Biochemist: The target is a DUF1476 domain-containing protein.

Target sequence: MVGFHKASKTQEHKHKVQEDLEFKAVARRNKLAGLWAAELLGLIGHAAMDYAKSVVHADFEEKGDEDVVRKLAQDLEGKADHQTIRQKLAEFLHIARKEVHEENKS

Starting minibinder: SKESREVASKLFSIISNMPPKDAREFIARLREIAKTFPEGSEDRKRFEYIIRKLEVFLEVFEENQ

Co-folded model of the target and the binder:
Amino acid sequence: MVGFHKASKTQEHKHKVQEDLEFKAVARRNKLAGLWAAELLGLIGHAAMDYAKSVVHADFEEKGDEDVVRKLAQDLEGKADHQTIRQKLAEFLHIARKEVHEENKS
Amino acid sequence: SKESREVASKLFSIISNMPPKDAREFIARLREIAKTFPEGSEDRKRFEYIIRKLEVFLEVFEENQ
């Protein structure tokens, strides 16, 4: 029983750590997506950063990616479609997970 | 819910208009307020979710000051 209890505690701890890293990765993904979209919109400097902040904010209220996808699709009408946006979000999430994981090792 | 969305939007607006140091202190106060909610309650879970989103927002954008 001790072995099962220890394994259960270890799995619980790993789950909590993974959840924390995923929160960080999703926020970073949204920043990366926002900067990519800002470039397509011709925004630079402070304006590009303010736009990226708005994309990160779009994800605040509900779990899932649909609010972010909807915002990007609306803002990028004529420049990128839903499929391109979903592909970019997946690419940025992969990058963000790697970056957040490496930062957690430090 | 509409109430949770409004709270999240107001807190985001407040945090976005603060220097990062003040924003971190504000978030620390929000964490203390969350502790006054019953442990395991849905209200506490929703509030803690919003607080965590604010924390990661600050972390992501501190690098670009």
């Amino acid at each position: 029983m001790v072995g099962f209890h220890k394994a259960s505690k270890t799995q619980e701890h790993k789950h909590k750590v993974q959840e924390d890293l995923e929160f960080k990765a999703v926020a970073r993904r949204n920043k990366l997506a926002g900067l990519w979209a800002a470039e397509l919109l011709g925004l630079i400097g402070h304006a590009a950063m303010d736009y990226a902040k708005s994309v990160v904010h779009a994800d605040f209220e509900e779990k899932g990616d649909e609010d972010v996808v909807r915002k990007l699709a609306q803002d990028l009408e004529g420049k990128a479609d839903h499929q391109t946006i979903r592909q970019k979000l997946a690419e940025f999430l992969h990058i963000a997970r790697k970056e957040v994981h490496e930062e957690n090792k430090s | 819910s509409k109430e949770s969305r409004e709270v999240a939007s107001k807190l985001f607006s407040i945090i976005s208009n603060m220097p990062p140091k003040d924003a971190r202190e504000f978030i620390a106060r929000l964490r203390e307020i969350a502790k006054t909610f019953p442990e395991g309650s849905e209200d506490r879970k929703r509030f803690e979710y919003i607080i965590r989103k604010l924390e990661v927002f600050l972390e992501v954008f501190e690098e670009n000051q």

Structural biologist: None of these binders has been made or assayed, so all structures and outcomes are predictions.

Biochemist: The first round is F61M, in the binder's third helix. The phenylalanine lies against target K31, M49, A52, K53 and V56. How does methionine do?

Structural biologist: It ranks lower, so the starting design stays as the baseline. M61 reaches the two target lysines but loses M49, A52 and V56. A flexible chain probably covers this largely nonpolar patch less well than a broad ring.

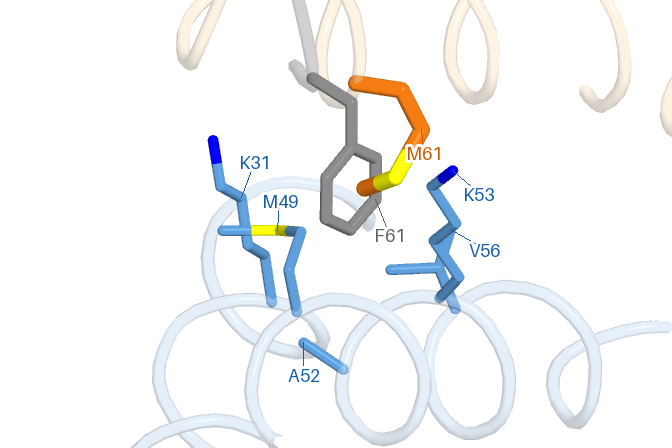
F61M with target K31, M49, A52, K53 and V56, showing the old side chain in gray, the new one in orange and target residues in blue. Dashes in these pictures mark polar contacts in a single prediction; the description keeps to bonds found in a majority of the models.

Biochemist: What about V56A? The binder's valine, on the same helix, touches target F23, K24 and A27.

Structural biologist: That is predicted to improve binding, and it becomes the baseline. A56 touches only target F23, but binder R52 gains a salt bridge to target E19 and no longer sits near the like charge of target K24. Binder F12 also reaches target K53. The smaller side chain may let the helices settle more comfortably together.

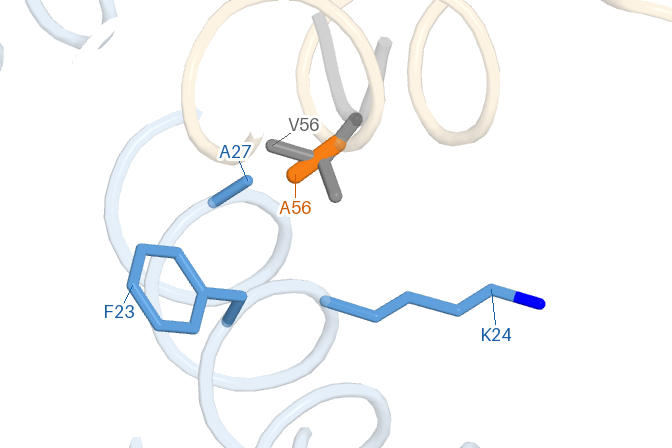
V56A beside target F23, K24 and A27.

Biochemist: T36S changes a threonine in the binder's second helix that has no lasting contact with the target. What happens?

Structural biologist: The ranking hardly moves, and T36 stays. Serine makes no stable contact either, so the missing methyl group seems unimportant to the interface.

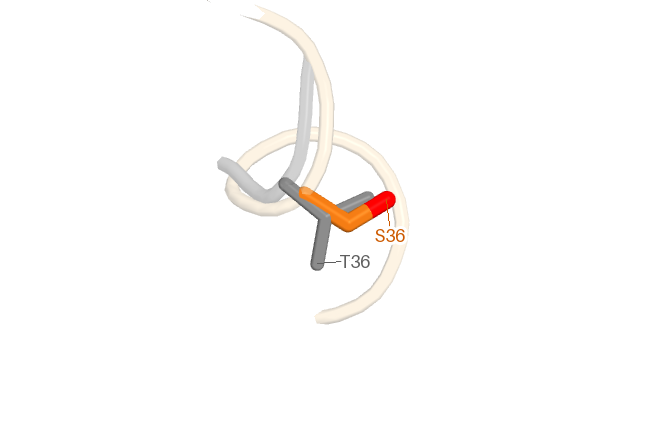
T36S, with no target residue near enough to draw.

Biochemist: A56F puts a ring where the baseline's alanine meets target F23. How does it compare?

Structural biologist: It ranks far lower, and alanine is kept. F56 touches target D20, F23 and K24, so a longer list of contacts need not mean a better design. With alanine ahead of both valine and phenylalanine, I infer that bulk here hinders a close fit.

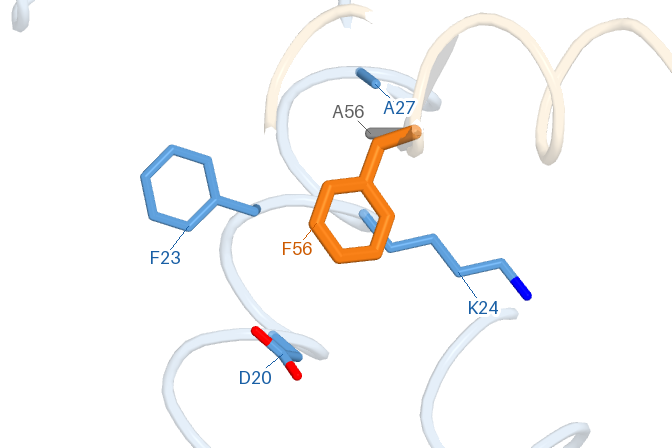
A56F with target D20, F23, K24 and A27.

Biochemist: Binder V60 rests on target A27, R28 and K31, with a backbone hydrogen bond to that lysine. What does V60A do?

Structural biologist: It comes out about level, so the baseline keeps valine. Alanine retains the contact with target A27 and the backbone bond to K31. The rest of valine's packing appears dispensable.

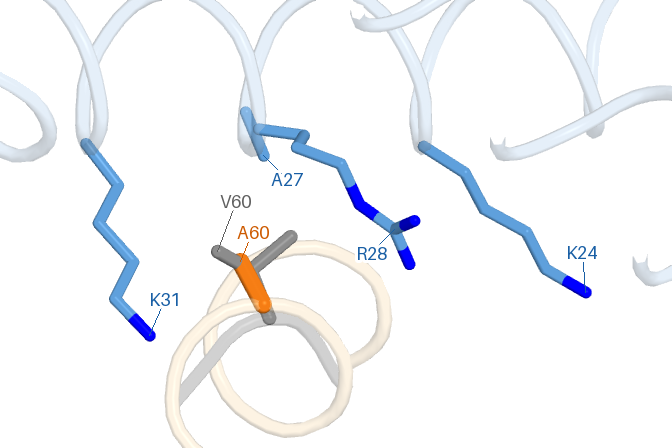
V60A near target K24, A27, R28 and K31.

Biochemist: Next is K53R. The binder's lysine lies along target F23 and F60 and forms a salt bridge with target D59.

Structural biologist: Arginine ranks higher and joins V56A in the baseline. It preserves those interactions and adds a hydrogen bond to the backbone of target D59. On the binder's first helix, R5 gains a hydrogen bond to the backbone of target E61, and S9 now bonds with target H57, though binder Y49 loses target K63. Arginine's guanidinium group can engage a carboxylate and a backbone carbonyl together, which may steady the wider interface.

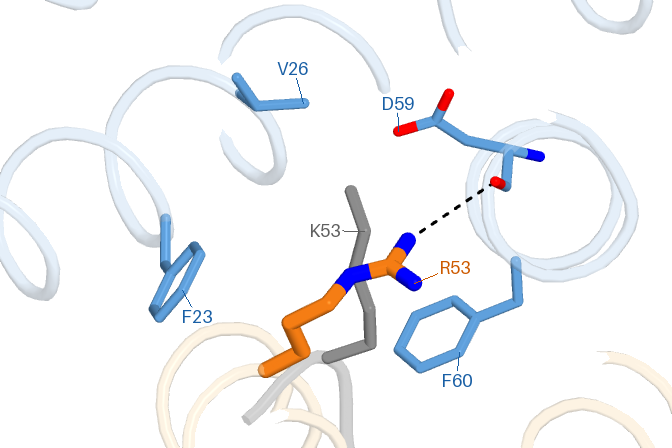
K53R among target F23, V26, D59 and F60.

Biochemist: And V7L, where the binder's first-helix valine makes no consistent target contact?

Structural biologist: Predicted binding is essentially unchanged, and the mutation is left out. Leucine also stays clear of the target, which probably explains it.

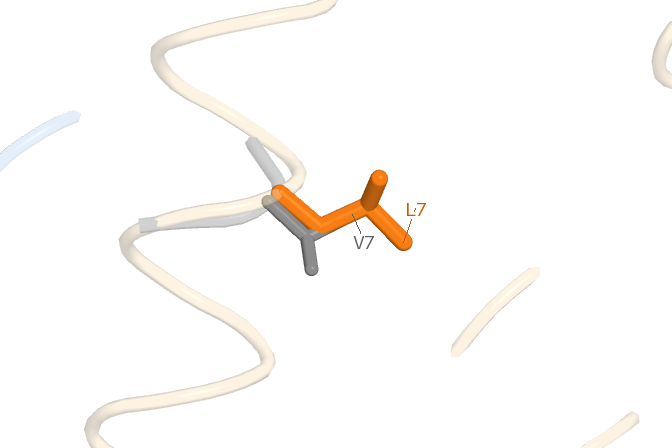
V7L, with no target residue within drawing range.

Biochemist: S13V replaces a binder serine that hydrogen-bonds to target H57. Where does it land?

Structural biologist: About even with the baseline, so serine remains. Valine only grazes target H57, and binder S9 loses its backbone bond to that histidine. Those bonds may contribute little overall, perhaps because water can take their place.

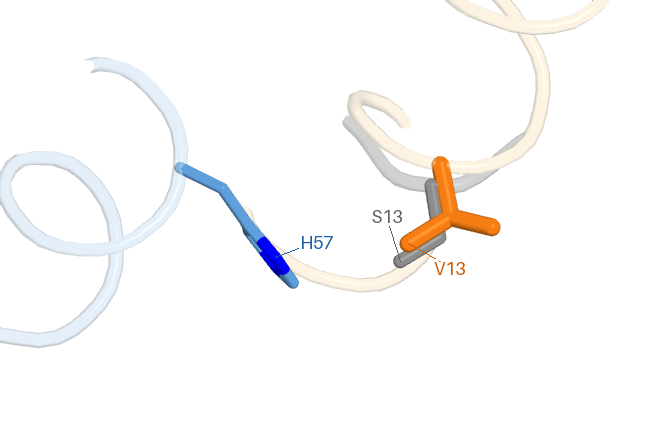
S13V next to target H57.

Biochemist: F37L falls in a binder loop, where the phenylalanine has no persistent partner on the target. What is the outcome?

Structural biologist: There is no appreciable shift in rank, and F37 is retained. Leucine finds no partner either, and the loop apparently accommodates either hydrophobic side chain.

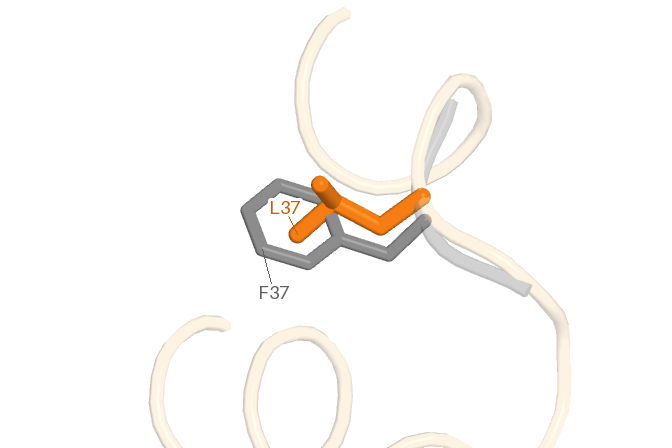
F37L, with no target residue close enough to appear.

Biochemist: Binder E59 forms a salt bridge with target K24. How does E59Q fare?

Structural biologist: It roughly ties with the baseline, which keeps glutamate. The neutral glutamine merely brushes target K24. This salt bridge seems to add little, as is common when ion pairs compete with water.

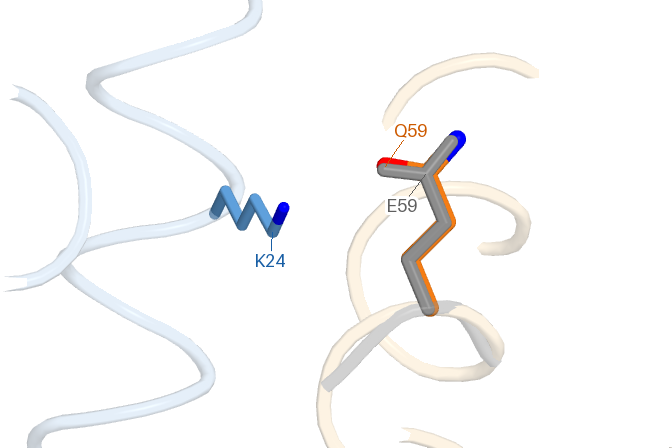
E59Q alongside target K24.

Biochemist: Now F12L, on the binder's first helix. In the baseline, this ring contacts target K53, V56, H57 and F60.

Structural biologist: The mutation is predicted to impair binding and is dropped. Leucine still meets target V56, H57 and F60, but not K53. Binder S16 also loses its backbone bond to target K53, and binder R53 its salt bridge to target D59. The ring probably fills this surface more fully and helps hold other contacts in register.

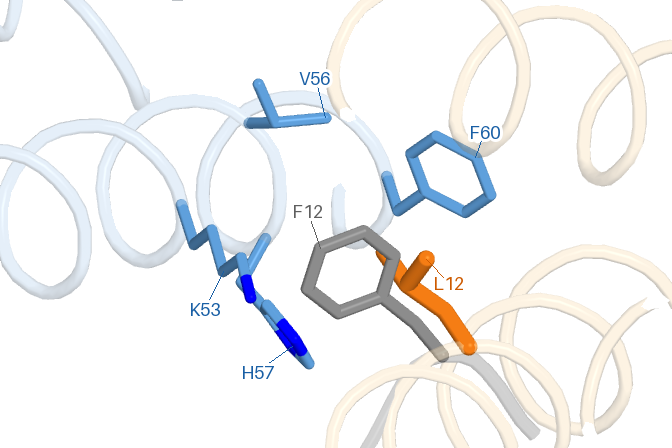
F12L against target K53, V56, H57 and F60.

Biochemist: What of F61N? The binder's phenylalanine still covers target K31, M49, A52, K53 and V56.

Structural biologist: It ranks much lower, so F61 stays. Asparagine makes no lasting target contact, and a new hydrogen bond from binder N64 to target K31 evidently does not compensate. A short polar side chain likely leaves bare the patch that methionine partly covers.

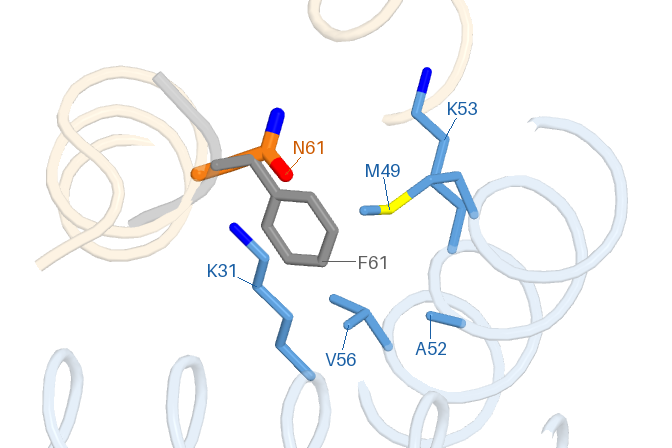
F61N with target K31, M49, A52, K53 and V56.

Biochemist: F61Y adds a hydroxyl to that same ring, on that same patch. What do the predictions say?

Structural biologist: Tyrosine ranks lower and is not adopted. It keeps contact with target K31, M49, K53 and V56, and hydrogen-bonds to the backbone of A52. The contacts alone do not explain the drop. Possibly the hydroxyl costs more to strip of water and fit in than its bond returns.

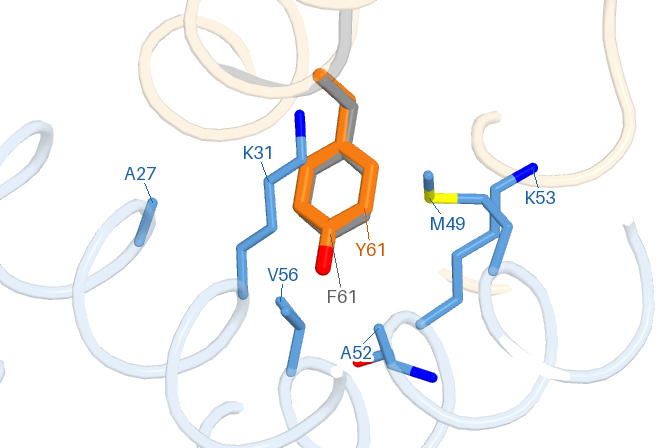
F61Y amid target A27, K31, M49, A52, K53 and V56.

Biochemist: Binder R52 forms salt bridges with target E19 and D20, leans on K16 and F23, and hydrogen-bonds to the K16 backbone. What follows from R52N?

Structural biologist: It is predicted to impair binding, so arginine stays. Asparagine retains only the contact with target F23. Further off, binder R5 loses its bond to the backbone of target E61, and binder S16 its bond to target K53. Asparagine presumably lacks both the reach and the charge for the acidic pair.

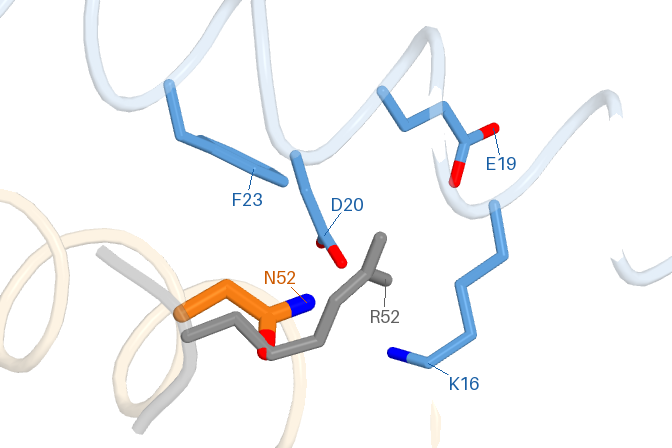
R52N near target K16, E19, D20 and F23.

Biochemist: F12Q puts an amide in place of the binder ring that meets target K53, V56, H57 and F60. How does that rank?

Structural biologist: Far lower, leaving the baseline as it is. Glutamine hydrogen-bonds to target H57 but gives up the ring's packing. Binder S9, S16 and R52 lose hydrogen bonds too, although binder R5 gains a salt bridge to target D59. Together with the milder drop for leucine, this suggests that nonpolar coverage is what counts here.

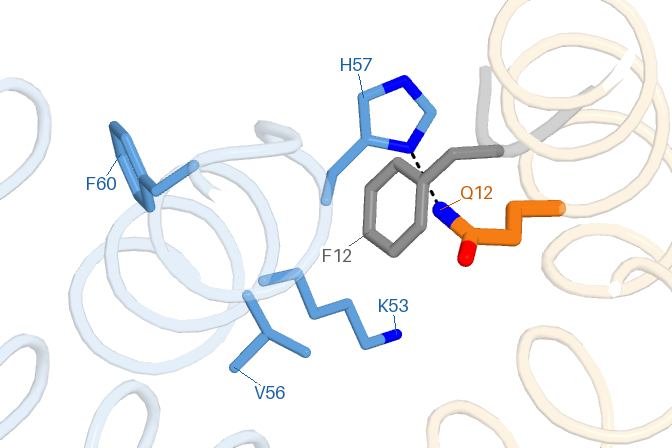
F12Q beside target K53, V56, H57 and F60.

Biochemist: And R52Y, again replacing the binder arginine that engages target K16, E19, D20 and F23?

Structural biologist: Tyrosine is predicted to impair binding severely and is set aside. It touches target K16 and F23 and hydrogen-bonds to K16, but the salt bridges are gone. Asparagine loses those too at less cost, so a rigid, bulky ring may also fit poorly here.

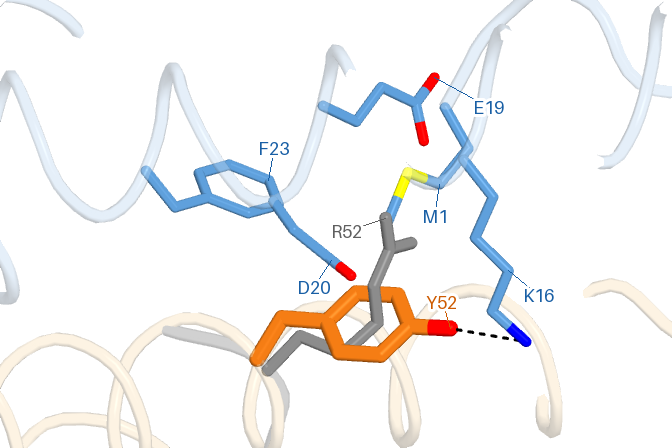
R52Y with target M1, K16, E19, D20 and F23.

Biochemist: R52K exchanges that arginine, with the same target partners, for lysine. What is the result?

Structural biologist: The design ranks lower, and R52 remains. Lysine keeps the salt bridge to target D20 and the contact with F23, but loses E19 and K16. Positive charge alone seems insufficient, and arginine's broad, branched tip probably lets it span the site.

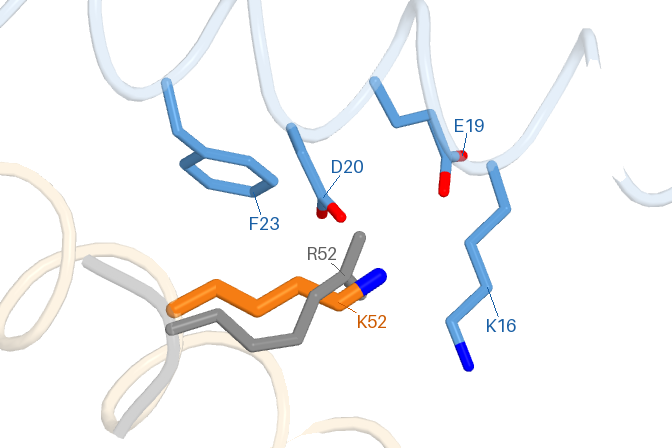
R52K among target K16, E19, D20 and F23.

Biochemist: How about V60Q? In the baseline, the binder's valine touches target K24, A27, R28 and K31, and its backbone bonds to K31.

Structural biologist: That ranks far lower, so valine is kept. Glutamine holds on to target A27, R28 and the backbone bond, and even adds a hydrogen bond to R28. It loses the packing against target K24 and K31, while binder S16 loses its bond to target K53. Since alanine is tolerated with less packing, the likelier problem is a longer, polar side chain in a tight space.

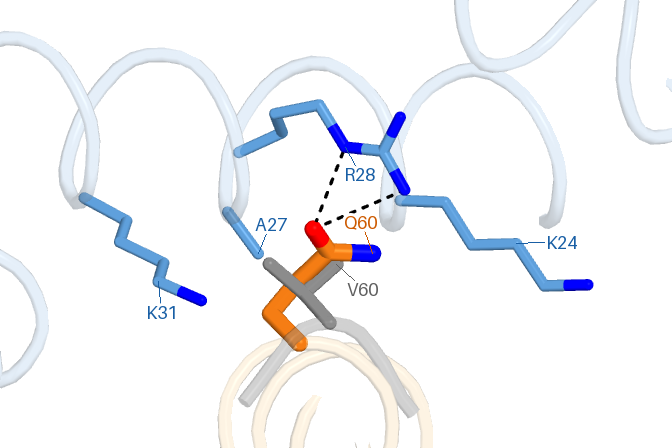
V60Q against target K24, A27, R28 and K31.

Biochemist: Which design is best overall?

Structural biologist: V56A+K53R, which ranks far higher than the start and has a confidently predicted interface.

Its sequence: SKESREVASKLFSIISNMPPKDAREFIARLREIAKTFPEGSEDRKRFEYIIRRLEAFLEVFEENQ

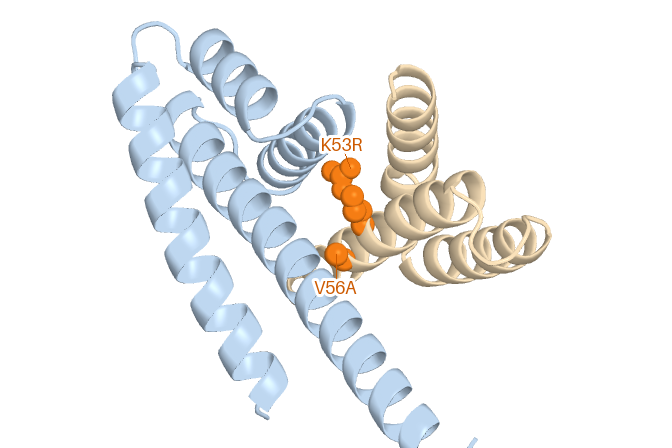
The whole final complex, with the target in pale blue, the binder in pale orange and the V56A+K53R side chains as orange spheres.

Biochemist: So what does this target want from a binder?

Structural biologist: The predictions favor phenylalanine at binder positions 12 and 61. The first covers target K53, V56, H57 and F60, and the second the adjoining patch around target M49 and A52. They also favor arginine at binder position 52, spanning target E19 and D20, and at 53, lying on target F23 and F60 while engaging D59.

Where the binder faces the target helix bearing F23, K24 and A27, small nonpolar side chains do best: alanine at binder position 56, and valine or alanine at 60. The substitutions tried at binder positions 7, 13, 36, 37 and 59 make little difference.

In the binder, the predictions argue against bulk at 56, a long polar side chain at 60, and replacing R52, even with lysine. They also disfavor exchanging F12 or F61, especially for an amide. A new hydrogen bond does not rescue the mutations at 12, 60 or 61, where shape and nonpolar fit appear to matter more.